Engineer: The target is a glutaredoxin domain-containing protein, with this sequence: MEVLARLIAENPVVIFSKSTCCMSHTVKALIFSFGANPAVIEIDKMPNGHQIERALIQLGCHPSVPAVFIGQQFIGGADKVIGLNIQNKLAQLLLNAKAIFIWGK

The starting minibinder is: SNPSEKEFKKEALKKIKYFEKEVEKLKGKIPKKIEERMKEILEDIKMQLKAGMDQGQIRFMLILFERMLKKIKKRLN

Here is the predicted structure of the unmutated complex.
Amino acid sequence: MEVLARLIAENPVVIFSKSTCCMSHTVKALIFSFGANPAVIEIDKMPNGHQIERALIQLGCHPSVPAVFIGQQFIGGADKVIGLNIQNKLAQLLLNAKAIFIWGK
Amino acid sequence: SNPSEKEFKKEALKKIKYFEKEVEKLKGKIPKKIEERMKEILEDIKMQLKAGMDQGQIRFMLILFERMLKKIKKRLN
């Protein structure tokens, strides 16, 4: 829990992933297309990845990855993020979190 | 594989190769970690294409990459 809390506090956008998760790649590319550079954490490559995965499941992540946090808020998995994009709500979430690094106009 | 699938894969790889060249032209002009993320995304698309990911998904990712590339180029001018 402490490692998870630190990662989401330090980064405006965090994507918890596994290296084999196809939908994590899609979410990463989508967020990047708005000019945000997410922190992508591949839990299958971490010594404490099992602890992080259990914490994500306890937060309600089913499946456990991808799990997306924007502005320290749990947003959800791939379906939720793609849904927010379709609703034109994703850009504002990223702006509110001060996650956009690519220069504005 | 069927001819439509083979043709799609060929065209997608061609577009990825074009994007790789465009990223290389940006070397030194954009932050290093943005350059690295762009290269990573292109490798992700290439791997998923070879693994047989849905064509609509591949098209979506290529469209997203193109939009980002255009934004970066516009910002540098």

Analyst: All the structures and binding changes discussed here are computed predictions, not experimental observations.

Engineer: What does Met61Gln do, in the binder's third helix?

Analyst: It is expected to hurt, so the starting design remains the current lead. Met61 rests against the target's His25 and Thr26, and with glutamine the model cannot place the binder reliably. A polar amide may be a poorer fit than methionine's nonpolar chain, but there is no dependable structure to show it.

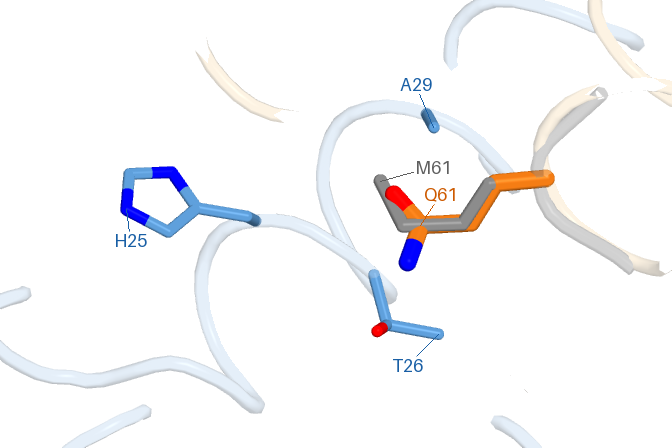
Met61Gln is laid onto the earlier design's pose, with the old side chain in gray, the new one in orange, and target residues His25, Thr26 and Ala29 in blue. Throughout, dashed lines are the polar contacts of just the one model drawn; only those that persist from model to model count as bonds in the text.

Engineer: How about Gln48Asp, in the second helix?

Analyst: Predicted binding is greatly improved, and this variant becomes the current lead. Glutamine lies against the target's His25. Aspartate keeps that contact, adds a hydrogen bond to the histidine and touches target Cys22. Elsewhere, binder Asp44 gives up its own hydrogen bond to His25, and binder Arg75 meets target Ile102. A short carboxylate at position 48 may be particularly well placed to pair with the histidine ring.

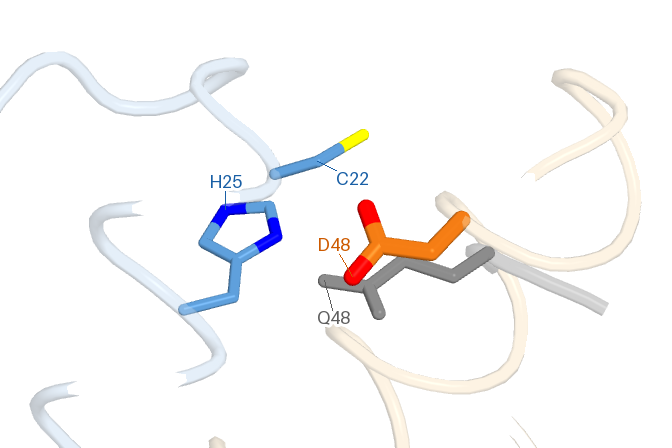
Gln48Asp is shown with the target's Cys22 and His25.

Engineer: With Asp48 in place, what happens with Met61Gln?

Analyst: This time predicted binding is essentially unchanged, and the methionine stays. Glutamine only grazes the target's Thr26, whereas methionine sits against both His25 and Thr26. Perhaps Asp48 holds this region well enough to cushion the loss. The same substitution can fare differently depending on its neighbours.

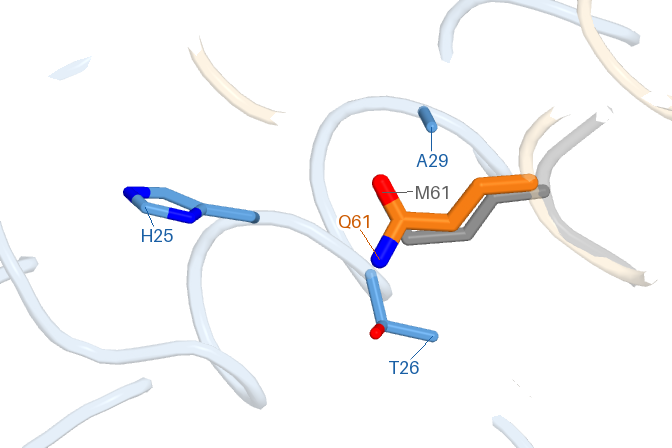
Met61Gln appears beside target residues His25, Thr26 and Ala29.

Engineer: What comes of Glu40Trp, in the second helix?

Analyst: By the model, that variant is much less likely to bind. Glu40 lies along the target's Lys28 and forms a salt bridge with it, while the tryptophan variant yields no trustworthy bound arrangement. Losing the negative charge could explain this, as could the bulky ring. Glutamate is kept.

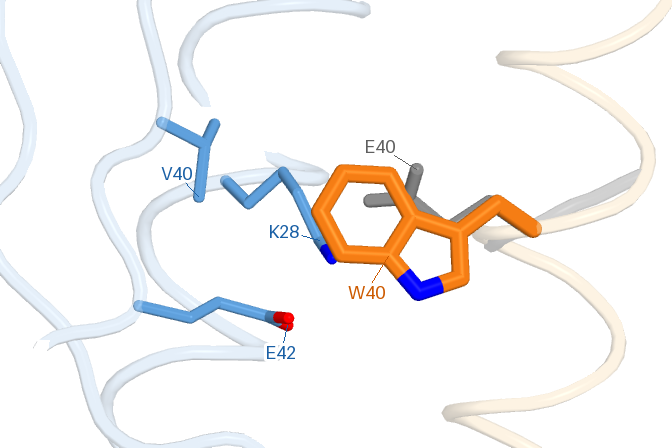
Glu40Trp is overlaid on the earlier design's pose, near target residues Lys28, Val40 and Glu42.

Engineer: Back at binder position 48, how does Asp48Glu fare?

Analyst: It reduces predicted binding, so aspartate stays. Glutamate still touches the target's Cys22 and His25 and still hydrogen-bonds to the histidine, but binder Met53 loses contact with Cys22. Since the charge is the same, the extra methylene may be shifting the local fit.

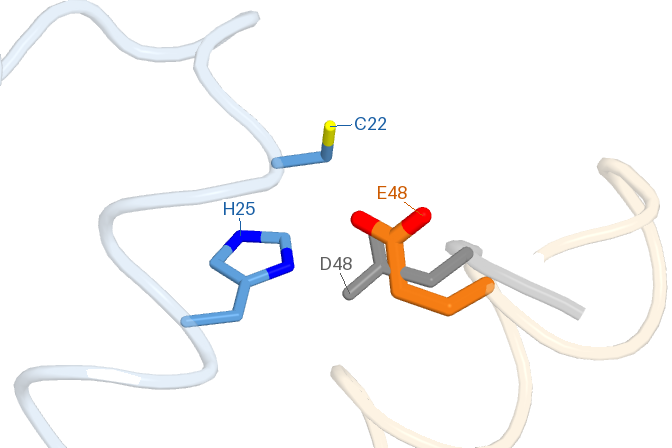
Asp48Glu is drawn with target residues Cys22 and His25.

Engineer: And Asp48Thr?

Analyst: This is also expected to hurt, and it is not adopted. Threonine merely brushes the target's His25, without aspartate's hydrogen bond or its contact with Cys22. Taken with glutamine and glutamate, this suggests that the position prefers a negative charge on a short side chain.

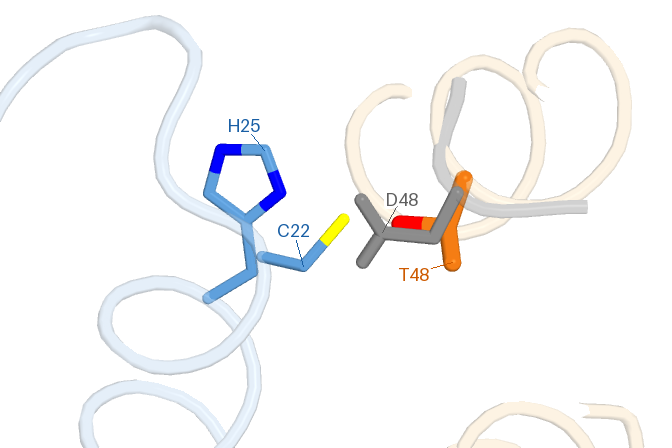
Asp48Thr appears next to the target's Cys22 and His25.

Engineer: What about Met53Glu, in the loop between the second and third helices?

Analyst: The model makes this variant more likely to bind, so the current lead is now Gln48Asp/Met53Glu. Glutamate rests against the target's Cys22, as methionine does. The difference lies nearby, where binder Gln57 now presses against Cys22 and hydrogen-bonds to its backbone. The benefit may therefore be indirect, with the altered loop letting a neighbour settle closer to the target.

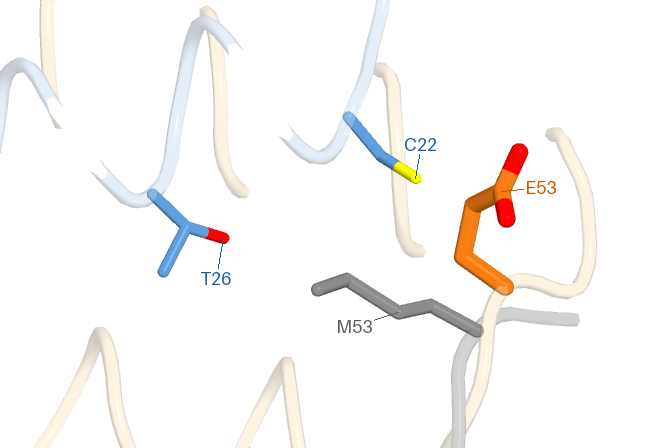
Met53Glu is shown with target residues Cys22 and Thr26.

Engineer: Does Arg75Ala, near the end of the third helix, change anything?

Analyst: Predicted binding stays about level, and arginine is retained. In the current lead, Arg75 leans on the target's Lys105, while alanine touches Trp103 in the same terminal stretch. That exchange suggests a long, charged side chain is not essential here.

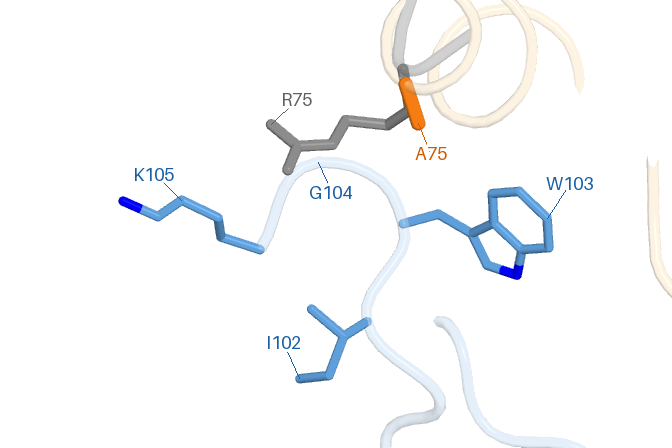
Arg75Ala is drawn beside the target's Ile102, Trp103, Gly104 and Lys105.

Engineer: What is the effect of Lys33Arg, in the second helix?

Analyst: It is expected neither to help nor to hurt, so the current lead stands. Lysine hardly reaches the target's Asn37, and arginine makes only glancing contact with that residue and Lys105. Trading one positive side chain for another at the rim probably leaves the interface much as it is.

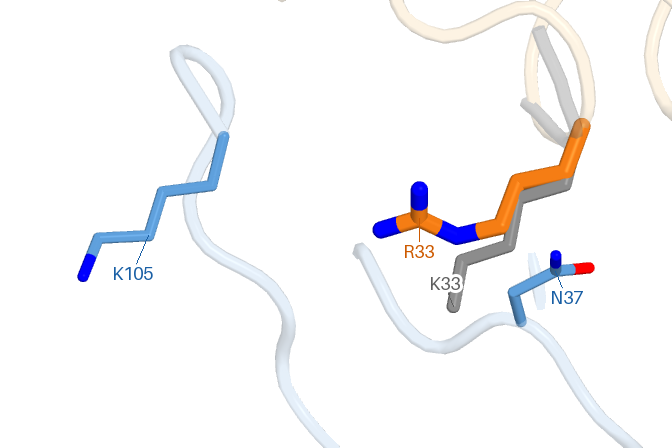
Lys33Arg appears with target residues Asn37 and Lys105.

Engineer: How does Met61Ser compare with the current lead?

Analyst: Predicted binding is reduced, and the substitution is dropped. Methionine covers the target's His25 and Thr26, but serine only skims Thr26. Glutamine makes similarly faint contact without a penalty in the earlier Asp48 design, so the contacts alone do not explain this. Serine's smaller size may leave more empty space.

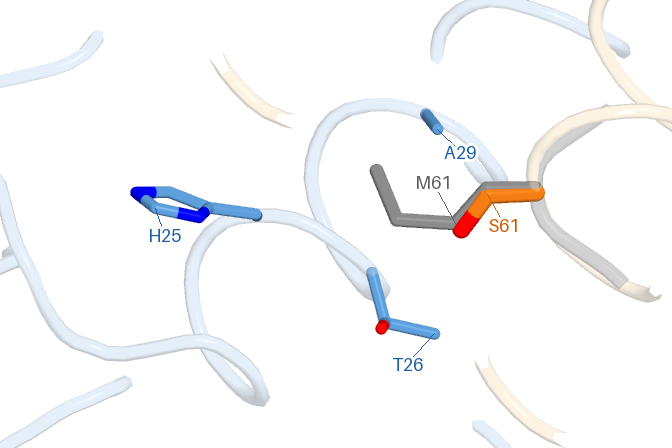
Met61Ser is shown near the target's His25, Thr26 and Ala29.

Engineer: What happens with Ile34Gln, in the second helix?

Analyst: The variant is less likely to bind, by the model, so isoleucine stays. Ile34 nestles against the target's Phe32, Asn37 and Trp103, and glutamine retains only Trp103. Binder Arg37 also loses its packing against target Lys28 and Val40, although it is relieved of a close approach to the lysine's positive charge. This aromatic patch seems to suit a hydrophobic surface better than a polar amide.

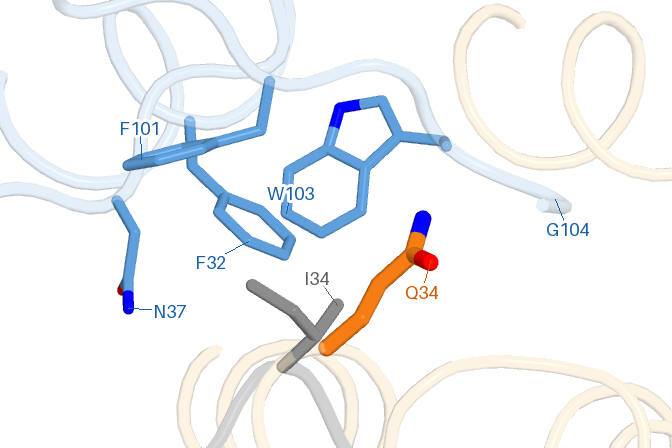
Ile34Gln is drawn among target residues Phe32, Asn37, Phe101, Trp103 and Gly104.

Engineer: And Met61Lys?

Analyst: Predicted binding falls sharply, and the current lead is unchanged. Where methionine fits against the target's His25 and Thr26, lysine leaves the model without a convincing complex. The two side chains are similar in length, so a plausible cause is the cost of taking a charged amine out of water and putting it in the interface.

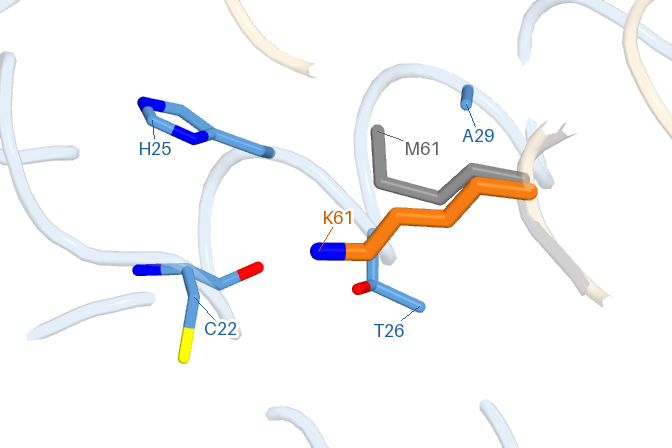
Met61Lys is superimposed on the earlier design's pose, with target residues Cys22, His25, Thr26 and Ala29.

Engineer: What does Met61Asn do at that position?

Analyst: It is expected to hurt, so methionine stays again. Asparagine touches the target's Thr26 and hydrogen-bonds to it, but the His25 contact disappears, and binder Ile34 parts from target Trp103. The new bond apparently does not repay the lost packing, perhaps because a polar group must give up bonds with water to form it.

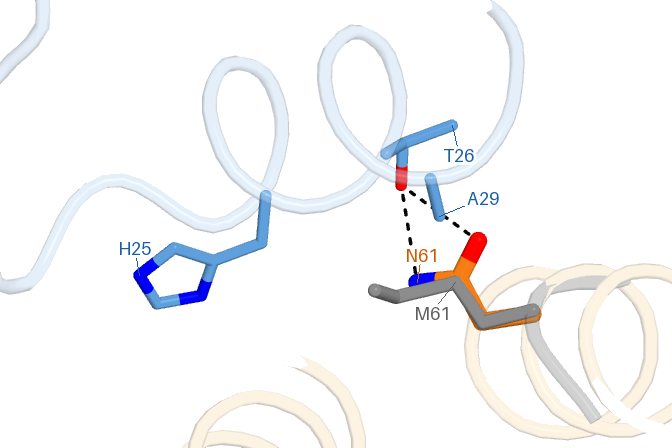
Met61Asn appears beside the target's His25, Thr26 and Ala29.

Engineer: How about Leu76Ile, at the end of the third helix?

Analyst: There is no real change in predicted binding, and leucine is kept. Neither side chain makes lasting contact with the target, which fits that outcome. Binder Gln57 loses its hydrogen bond to the backbone of target Cys22 at no evident cost, which cautions against crediting that bond alone for the gain from Met53Glu.

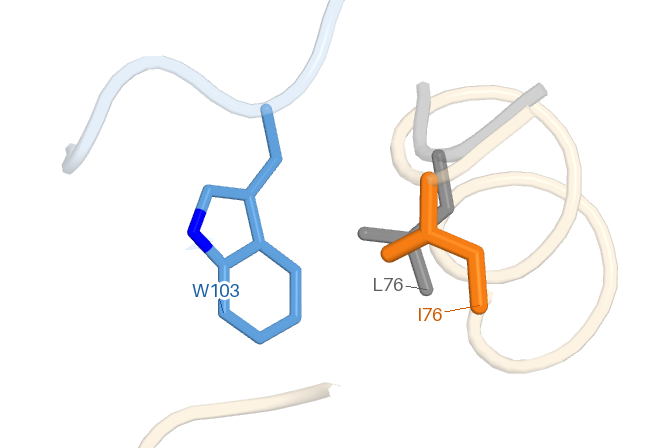
Leu76Ile is shown with the target's Trp103.

Engineer: What is predicted for Asp44His, in the second helix?

Analyst: It is expected to hurt badly and is not carried forward. Asp44 sits against the target's His25 and forms a salt bridge with Lys28. With histidine, the binder's placement becomes uncertain. A larger, mostly neutral ring cannot supply that salt bridge, which may account for the drop.

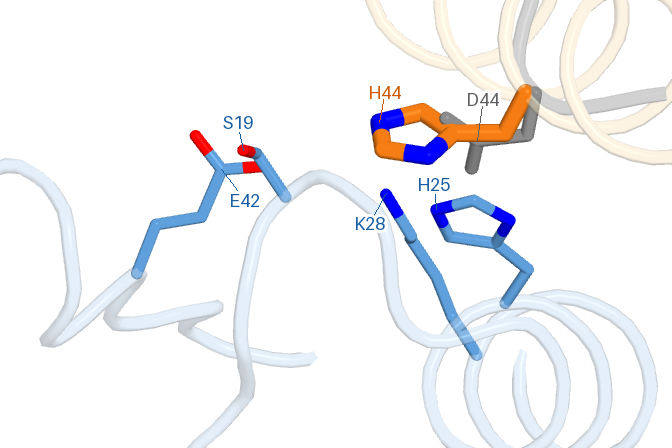
Asp44His is laid onto the earlier design's pose, beside target residues Ser19, His25, Lys28 and Glu42.

Engineer: And Asp44Tyr?

Analyst: Predicted binding is again greatly reduced, so aspartate remains. Tyrosine lies against the target's His25 and Lys28 and hydrogen-bonds to Lys28 and Glu42. However, the salt bridge from position 44 is gone, binder Glu40 no longer packs against Lys28, and binder Ile34 loses target Trp103. Both replacements point to a compact negative charge mattering more here than added contacts.

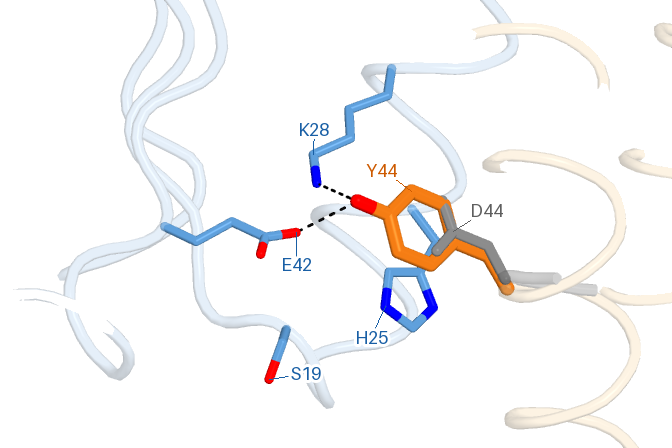
Asp44Tyr is drawn with the target's Ser19, His25, Lys28 and Glu42.

Engineer: How does Ile72Phe fare, in the third helix?

Analyst: By the model, it is about as likely to bind as the current lead, which stays. Isoleucine touches the target's Trp103, and phenylalanine reaches Ile102 as well. Binder Lys71 gains contact with Trp103, binder Arg75 hydrogen-bonds to that tryptophan's backbone, and binder Ile34 trades Trp103 for Ile102. The target's tail may simply rearrange around the larger ring, with no net benefit.

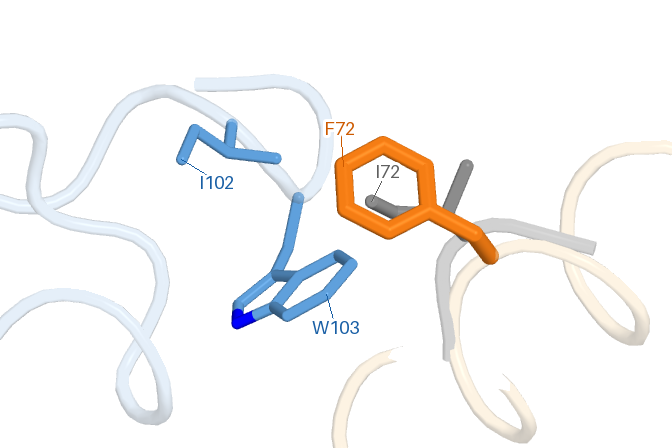
Ile72Phe appears next to target residues Ile102 and Trp103.

Engineer: What about Ile34Tyr?

Analyst: Predicted binding is roughly unchanged, and isoleucine is retained. Tyrosine preserves the contacts with the target's Phe32 and Asn37, exchanges Trp103 for Phe101, and hydrogen-bonds to the backbone of Gly35. Farther off, binder Gln57 loses its packing and hydrogen bond with target Cys22. Unlike glutamine at position 34, tyrosine still covers Phe32, which may be why it is tolerated.

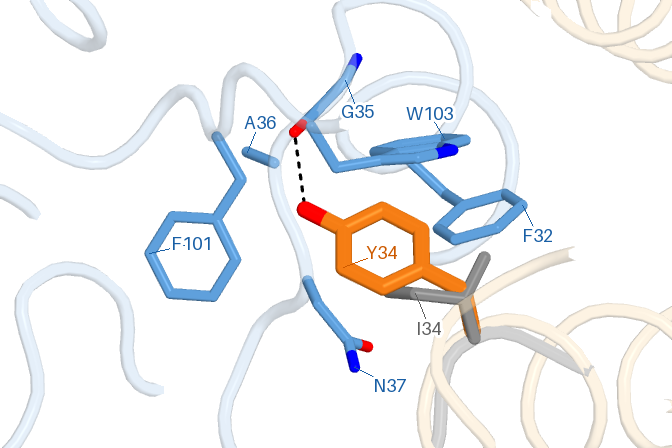
Ile34Tyr is shown among the target's Phe32, Gly35, Ala36, Asn37, Phe101 and Trp103.

Engineer: What does Arg37Tyr do, in the second helix?

Analyst: It makes the design far less likely to bind, by the model, so arginine stays. Arg37 stretches across the target's Lys28, Phe32 and Val40 and hydrogen-bonds to Asn37 and the backbone of Pro38. Tyrosine only rests against Phe32 and Pro38. Binder Ile34 also loses target Asn37 and Trp103 while gaining Ile102, and binder Glu40 stops packing against Lys28. Arginine's reach and hydrogen bonds seem to outweigh any repulsion from that nearby lysine.

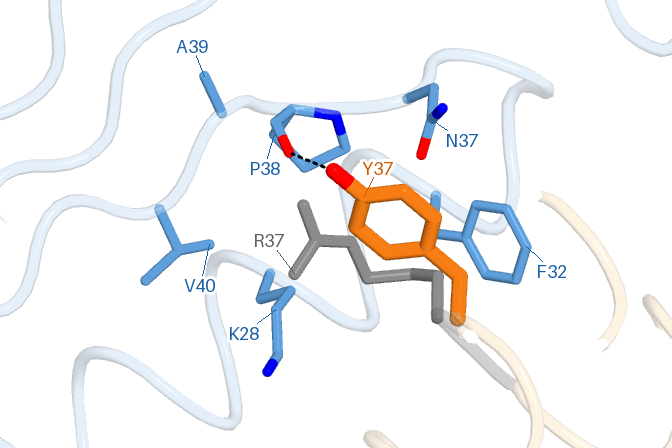
Arg37Tyr is drawn with target residues Lys28, Phe32, Asn37, Pro38, Ala39 and Val40.

Engineer: Which design comes out best overall?

Analyst: It is Gln48Asp/Met53Glu, with much better predicted binding than the start and a confidently modelled interface.

Its sequence is: SNPSEKEFKKEALKKIKYFEKEVEKLKGKIPKKIEERMKEILEDIKMDLKAGEDQGQIRFMLILFERMLKKIKKRLN

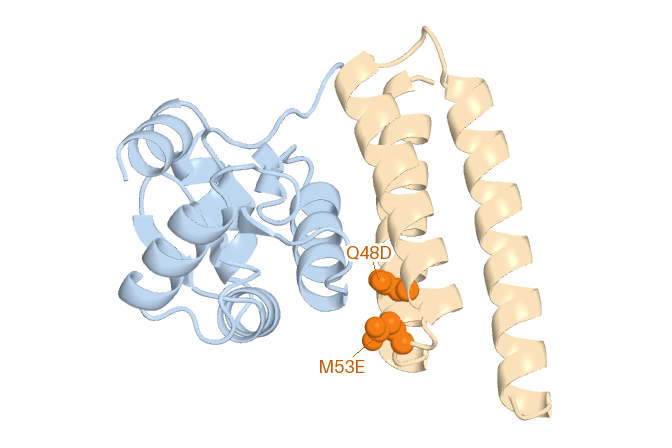
The whole final complex shows the target in pale blue and the binder in pale orange, with the Gln48Asp/Met53Glu side chains as orange spheres.

Engineer: So what does this target want from a binder?

Analyst: The predictions favor a row of acidic side chains on the binder's second helix. Glu40 and Asp44 pair with the target's Lys28, and Asp48 hydrogen-bonds to its His25, doing better than glutamine, glutamate or threonine. In the binder's loop, glutamate is preferred to methionine at position 53, beside target Cys22.

They also favor keeping binder Arg37 for its reach and hydrogen bonds, isoleucine or tyrosine at position 34 against target Phe32, and methionine at position 61 against target His25 and Thr26. The binder's Met38, Ile41, Phe60, Leu64 and Met68 supply further nonpolar packing along the same target helix, though no variant tests them. The substitutions at binder positions 33, 72, 75 and 76 make little predicted difference.

The changes to avoid, by the model, are aromatic rings in place of the binder's charged residues at 37, 40 and 44, glutamine at 34, and lysine or a short polar side chain at 61. The predictions favor preserving the salt bridges and nonpolar packing over trading them for new hydrogen bonds.